User: The target is a possible C2H2-type zinc finger from Prochlorococcus: MKEPKREALPIVTGWLVAPTRDFCLFFIRDPKSSVGYPSVLSQLWYCTIEGSPTKLKNTRRIDLNSAEETWRELISNGWELVEDQINDDAA
The starting design is an 80-residue minibinder: NPFKMIRAILFAIIRKLAIPINRINRMIKRVKEKLGDSKAGKKIMKALRKILKPLLKASRKARDALMDAILEELEARAQQ

The two are predicted to dock like this:
């Protein structure tokens, strides 16, 4: 058993692709949030069939606890974390 | 809890739509690979995209409803 990353991940960060693969959500810690009031930015994107983001539709700010709940809910409902789309990693 | 029930339904709708959407996209990919720019290939892809369009439209509606349901719950929490 070796899936500690998802459980040990106190930070809700990364790309979640919908099962239809036509849209994704990007979660990243809000750089303007304070330690006492942590927030997450949630961005909705249209995606290619391969899960690559193409067009930003909106951005929403949500508190960290709610973002964690939403993240877990998305994963448990078939949304898929896509590695290495965090930022155009030059590759 | 009514927020969770609505969200569960919308999540299920999206999962169900994923099956035909992903199948049609795979078919489009295969037609491109095998028939390329031929007239037959273009005609088949046009027919497949015609089937795909309403499914994508339904997916977008379900997505928008899901995001609204999530936001509505978050706003309710912030006001309490």
């Amino acid at each position: 058993m070796k899936e500690p990353k998802r459980e040990a991940l106190p930070i809700v960060t990364g790309w979640l692709v919908a099962p239809t693969r036509d849209f994704c959500l990007f979660f990243i810690r809000d750089p303007k949030s304070s330690v006492g009031y942590p927030s997450v930015l949630s961005q909705l994107w249209y995606c290619t069939i391969e899960g690559s983001p193409t067009k930003l539709k909106n951005t929403r700010r949500i508190d960290l606890n709610s973002a964690e709940e939403t993240w877990r809910e998305l994963i448990s409902n078939g949304w898929e974390l896509v590695e290495d789309q965090i930022n155009d990693d030059a590759a | 809890n009514p927020f969770k029930m609505i969200r569960a339904i919308l999540f299920a709708i999206i999962r169900k739509l994923a099956i035909p959407i992903n199948r049609i996209n795979r078919m489009i990919k295969r037609v491109k690979e095998k028939l390329g720019d031929s007239k037959a290939g273009k005609k088949i892809m046009k027919a497949l995209r015609k089937i795909l369009k309403p499914l994508l439209k339904a997916s977008r509606k379900a997505r928008d409803a899901l995001m609204d349901a999530i936001l509505e719950e978050l706003e309710a929490r912030a006001q309490q």
How does it sit?

Advisor: Every structure and binding effect here is computed rather than measured. On binder helix 1, Arg7 pairs with target Glu73, Phe11 rests against target Leu74 and Trp79, and Ile14, Ala18 and Ile21 cover the target loop at Pro19 and Thr20. Helix 2 crosses the target's strands and reaches its helix at Ser66 and Glu69.

User: How's binding affected by lysine in place of Arg7 and histidine in place of both Phe11 and Ile21?

Advisor: Very negatively, in the prediction. The original residues meet target Glu73, the Leu74 patch and Thr20. The mutant has no reliable placement, so contacts cannot show which mutation matters. The starting design remains the current lead.

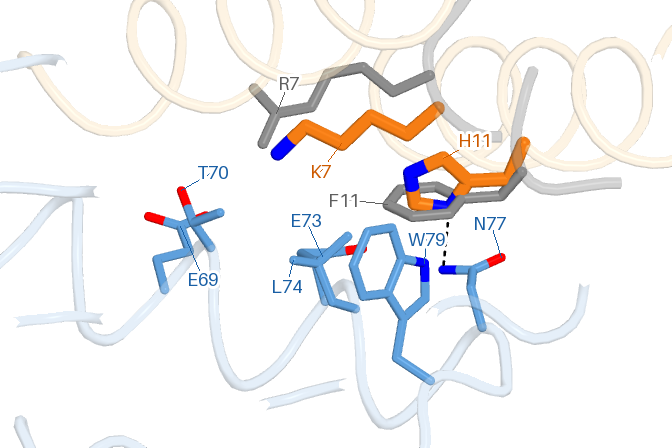
Histidine in place of Phe11 and lysine in place of Arg7 near target Glu73 and Trp79, with old side chains gray, new ones orange and target residues blue. These views use one predicted model apiece and draw its polar contacts as dashes; some don't hold up in repeat predictions, and the text doesn't count them.

User: Does arginine in place of both Asn22 and Asn25, with isoleucine in place of Arg63, improve binding?

Advisor: No, predicted binding stays about the same. Binder Arg25 gains hydrogen bonds to the target loop's backbone, but Arg22 loses one and sits near the like-charged target Arg21. Binder Ile63 keeps target Phe23, trading Leu44 and Tyr46 for Trp79. Gains and losses may cancel, and nothing is kept.

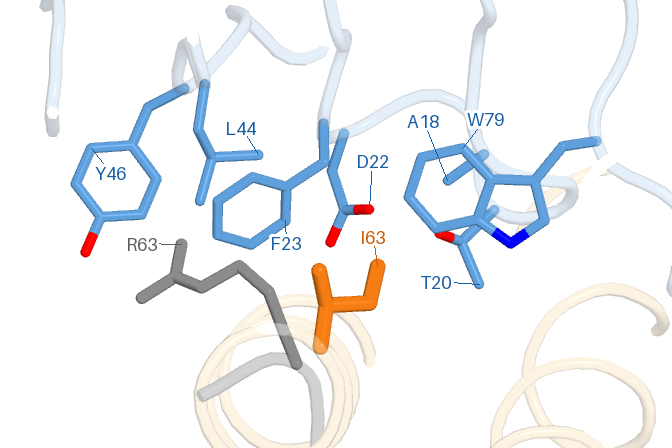
Isoleucine in place of Arg63, with target Phe23, Leu44, Tyr46 and Trp79.

User: If tyrosine in place of Phe11 and arginine in place of Met67 were the only differences from the current lead, would binding remain the same?

Advisor: No, it would be expected to fall sharply, so the pair is dropped. Binder Met67 lies against target Leu25, where a charge may be unwelcome, but without a dependable model of the complex neither mutation can be singled out.

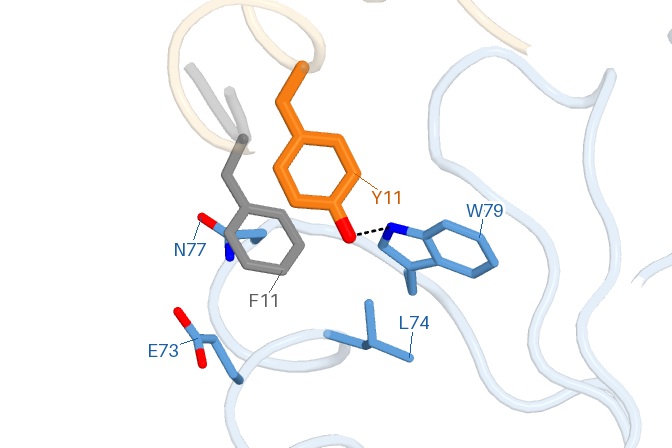
Tyrosine in place of Phe11, with target Glu73, Leu74, Asn77 and Trp79.

User: How's binding affected by tryptophan in place of Phe11 and tyrosine in place of Ile14?

Advisor: It is predicted to suffer badly, and the current lead stands. Both side chains grow where the originals already touch the target, around Trp79 and Pro19. Crowding is plausible, though the mutant's position is too uncertain to tell.

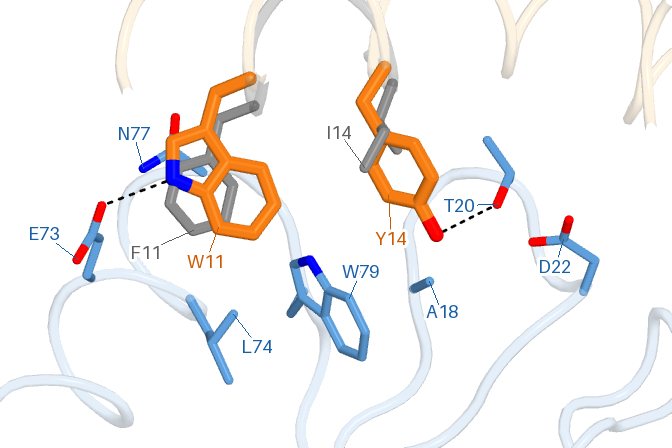
Tryptophan in place of Phe11 and tyrosine in place of Ile14, with target Thr20, Leu74 and Trp79.

User: Does serine in place of the binder's Leu74 make it bind better?

Advisor: Yes, predicted binding goes up. Leucine leans on target Ile62 and Ser66. Serine keeps the Ile62 contact and hydrogen-bonds to both the backbone and side chain of target Asp63, suggesting that this strand's polar groups suit a small hydroxyl. Binder Arg7 also gains a hydrogen bond to target Thr70. This mutant becomes the current lead.

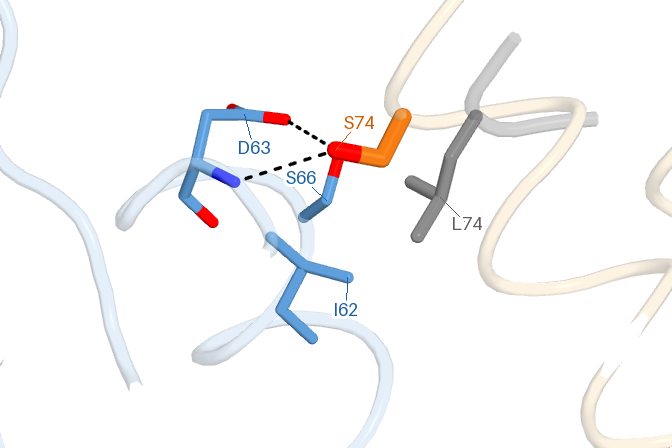
Serine in place of binder Leu74, with target Ile62, Asp63 and Ser66.

User: With isoleucine in place of Phe11, histidine in place of Arg15 and lysine in place of Leu66, would binding remain the same?

Advisor: No, modelled binding would decrease. None of the new residues holds a lasting contact, whereas Phe11 and Arg15 both meet target Asn77, and Leu66 grazes target Trp79. The binder shifts, and its Ile14 and Ala18 leave target Pro19. Helix 1 seems to lose its footing, and the mutant is set aside.

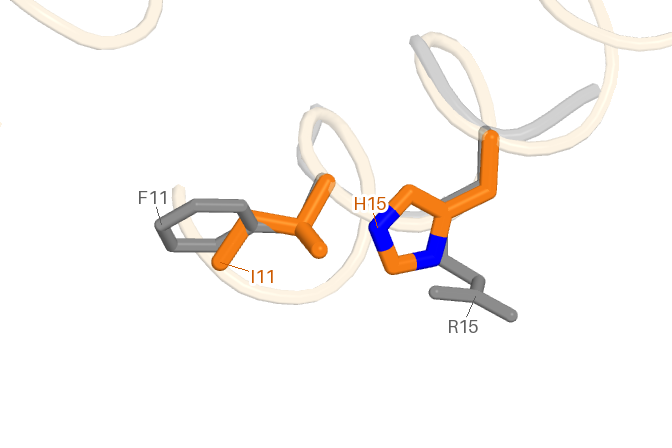
Isoleucine in place of Phe11 and histidine in place of Arg15, with the old binder laid onto the new pose.

User: How's binding affected by isoleucine in place of Leu56?

Advisor: It isn't, really, according to the prediction. Either side chain rests on target Asp22, as seems reasonable for two hydrophobic residues of equal size. The current lead keeps leucine.

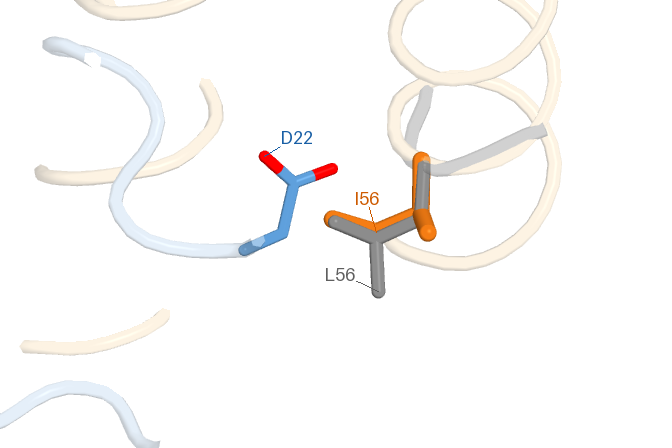
Isoleucine in place of Leu56, with target Asp22.

User: Quick question: does asparagine in place of Arg77 improve binding?

Advisor: No, computed binding stays about the same. Asparagine keeps the hydrogen bond to target Ser66 and loses the salt bridge to target Glu69, which suggests that this charge pair adds little. Arg77 stays.

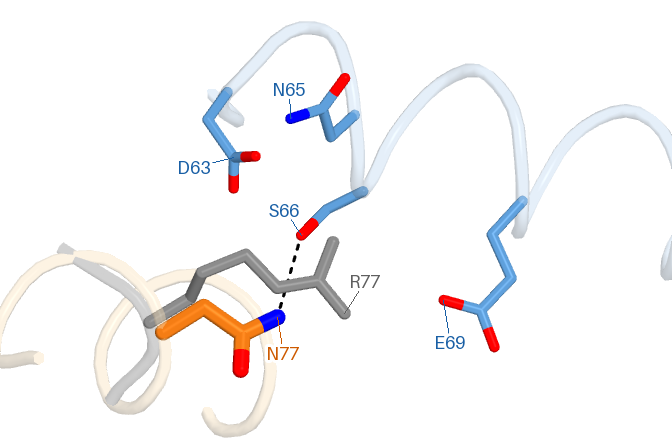
Asparagine in place of Arg77, with target Ser66 and Glu69.

User: If the only changes were tyrosine in place of both Arg7 and Asn22, and phenylalanine in place of Asn25, would binding hold?

Advisor: No, it would drop steeply in the prediction. In the current lead, which stays, Arg7 bonds to target Thr70 and Glu73, Asn22 bonds to the backbone of target Pro19, and Asn25 touches target Ile49. Aromatic rings may fail to replace those polar links, but there is no trustworthy arrangement to inspect.

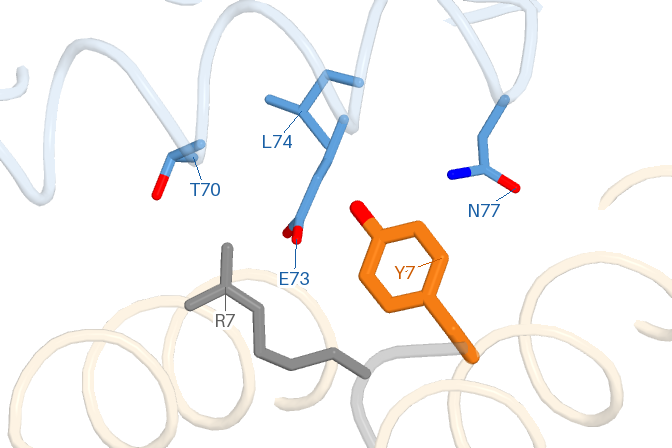
Tyrosine in place of Arg7, with target Thr70 and Glu73.

User: How's binding affected by tyrosine in place of Leu17, proline in place of Asp64 and glutamine in place of Met67?

Advisor: Very negatively, as modelled, so all three are discarded. Leu17 and Asp64 only brush the target, while Met67 engages target Leu25 and Arg60. Proline may disrupt helix 2 and glutamine may weaken hydrophobic packing, but the mutant cannot be placed with confidence.

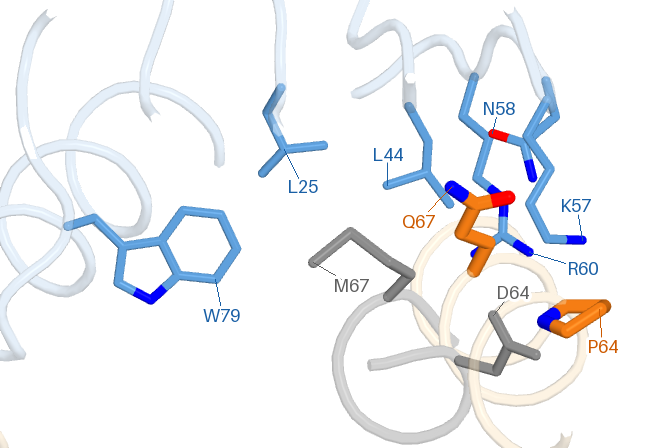
Glutamine in place of Met67 and proline in place of Asp64, laid onto the earlier design's pose, with target Leu25, Lys57 and Arg60.

User: Do glutamine in place of Ile14, tyrosine in place of Asn25 and tryptophan in place of Arg77 improve binding?

Advisor: No, the mutant is predicted to bind far worse and is dropped. Gln14 keeps target Pro19 and hydrogen-bonds to target Trp79, but binder Phe11 loses that tryptophan. Tyr25 still touches target Ile49. Trp77 gives up target Ser66 and Glu69, and binder Ser74 loses a bond to target Asp63. The cost could lie on either helix.

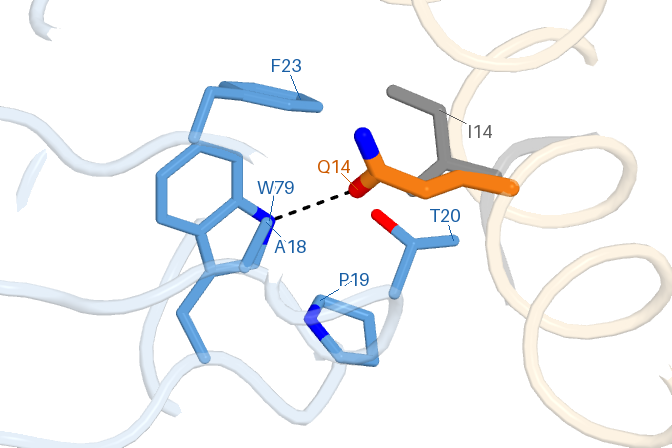
Glutamine in place of Ile14, with target Pro19 and Trp79.

User: If threonine in place of Ile21 were the only difference from the current lead, would binding remain the same?

Advisor: No, predicted binding would decrease greatly. Isoleucine sits against target Thr20, while the smaller, more polar threonine finds no stable partner. The binder moves, its Ile14 and Ala18 losing target Pro19 and its Phe11 losing target Trp79. Ile21 apparently helps seat the whole helix, and it stays.

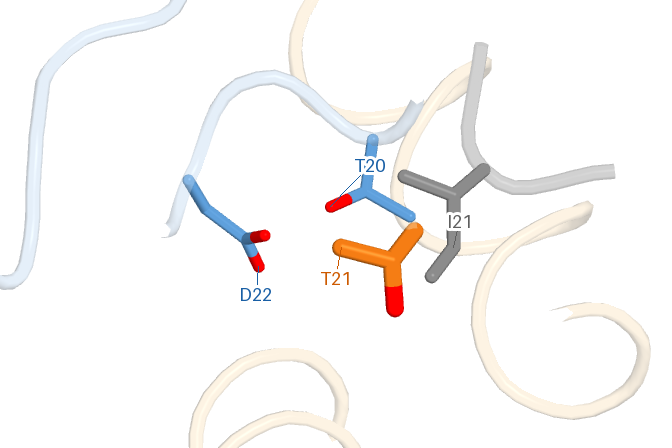
Threonine in place of Ile21, with target Thr20 and Asp22.

User: How's binding affected by tyrosine in place of Met67 and tryptophan in place of Asp68?

Advisor: Computed binding is far weaker, so neither is kept. Tyr67 retains target Leu25 and adds contacts, including hydrogen bonds to target Ser42, which do not explain the decline. Trp68 forfeits aspartate's salt bridge to target Arg60 and holds nothing instead. That loss or the extra bulk may be responsible.

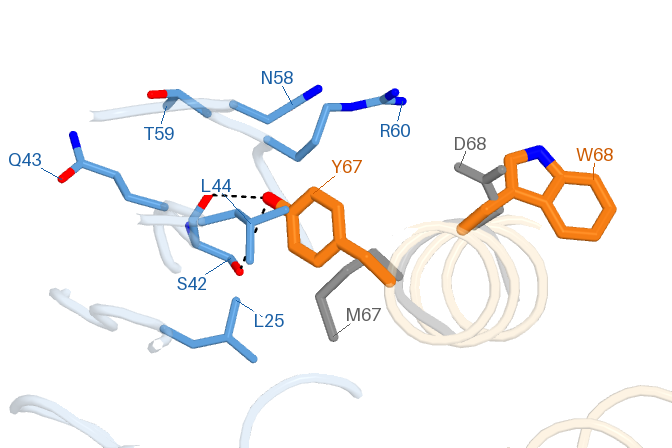
Tyrosine in place of Met67 and tryptophan in place of Asp68, with target Leu25, Ser42 and Arg60.

User: Do lysine in place of Arg7, tyrosine in place of Phe11 and glutamine in place of Leu71 make it bind better?

Advisor: Yes, modelled binding goes up. Lys7 keeps the salt bridge to target Glu73, though not the bond to Thr70. Tyr11 loses target Trp79 but otherwise packs like phenylalanine and adds a hydrogen bond to Glu73. Gln71 exchanges leucine's contact with target Arg60 for a hydrogen bond to the backbone of target Arg61. All three enter the current lead, with no way to divide the credit. Lys7 and Tyr11 each appear in an earlier, much poorer mutant, so their companions there may be at fault.

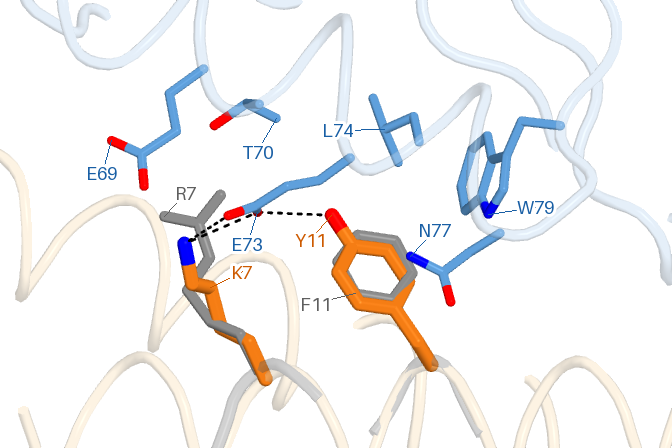
Tyrosine in place of Phe11 and lysine in place of Arg7, with target Thr70, Glu73 and Leu74.

User: With glutamate in place of the binder's Arg60 and threonine in place of Arg63, would binding remain the same?

Advisor: No, it would be expected to increase. Binder Arg60 only skims target Tyr46, and Arg63 sits near the like-charged target Lys57. Glu60 forms a salt bridge with that lysine, hydrogen-bonds to Tyr46 and touches target Phe23, while Thr63 preserves packing against target Phe23 and Leu44. Binder Asp64 also gains bonds to target Lys57 and Asn58. Better charge matching is the likely reason, and both mutations join the current lead.

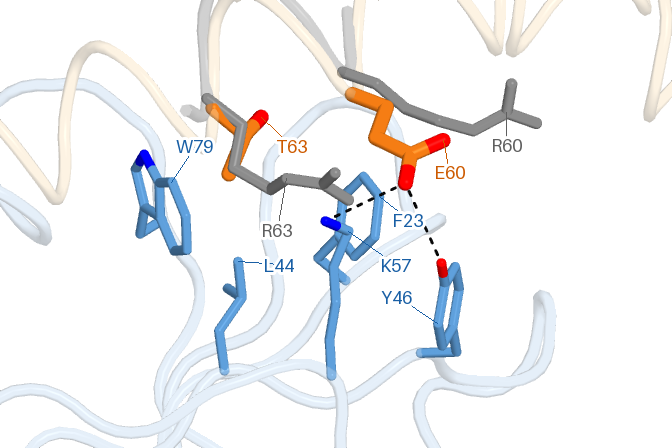
Threonine in place of Arg63 and glutamate in place of binder Arg60, with target Phe23, Tyr46 and Lys57.

User: How's binding affected by tyrosine in place of Asn25?

Advisor: Hardly at all, in the prediction. Tyrosine keeps target Ile49 and adds a hydrogen bond to the backbone of target Thr20, without evident benefit. Asn25 stays.

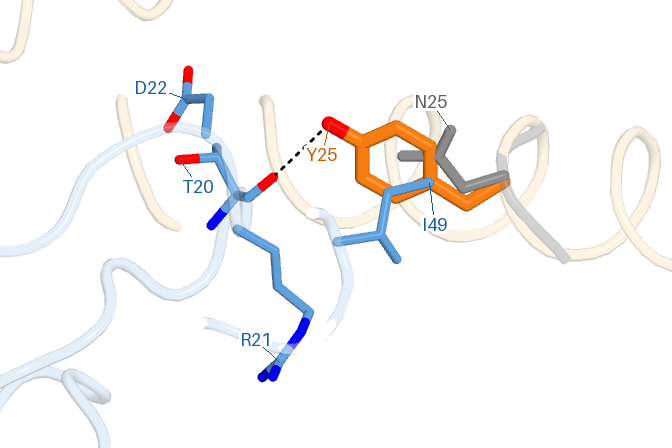
Tyrosine in place of Asn25, with target Thr20 and Ile49.

User: Which design comes out best?

Advisor: The current lead, carrying Lys7, Tyr11, Glu60, Thr63, Gln71 and Ser74. It is predicted to bind far better than the start, with a confidently modelled interface: NPFKMIKAILYAIIRKLAIPINRINRMIKRVKEKLGDSKAGKKIMKALRKILKPLLKASEKATDALMDAIQEESEARAQQ

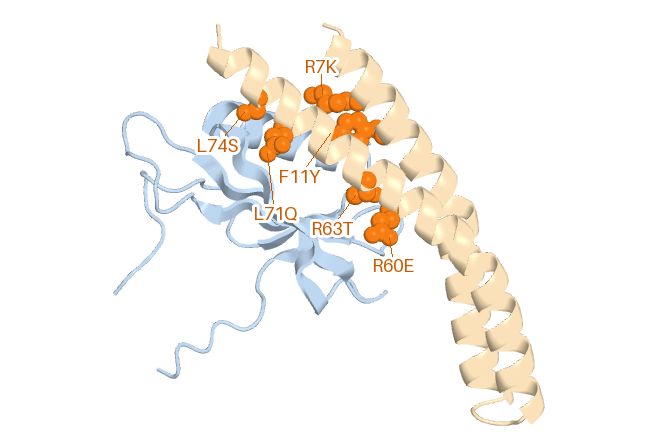
The whole final complex, with the target pale blue, the binder pale orange and side chains that differ from the start as orange spheres.

User: What does this target want from a binder?

Advisor: On helix 1, the predictions favor a positive residue at 7 facing target Glu73, phenylalanine or tyrosine at 11 against the target helix, and hydrophobic residues at 14, 18 and especially 21 over target Pro19 and Thr20.

On helix 2, they favor acidic residues at 60, 64 and 68 facing target Lys57 and Arg60, an uncharged residue at 63, methionine at 67 on target Leu25, and a small hydrogen-bonding residue at 74 beside target Asp63. Glutamine fits at 71, and binder positions 25, 56 and 77 tolerate the single mutations tried.

They disfavor threonine at 21 and, less certainly, positive charge near target Lys57. Proline within helix 2 and bulky aromatics at 7, 14, 67 or 68 also look risky, though that evidence comes only from combined mutations.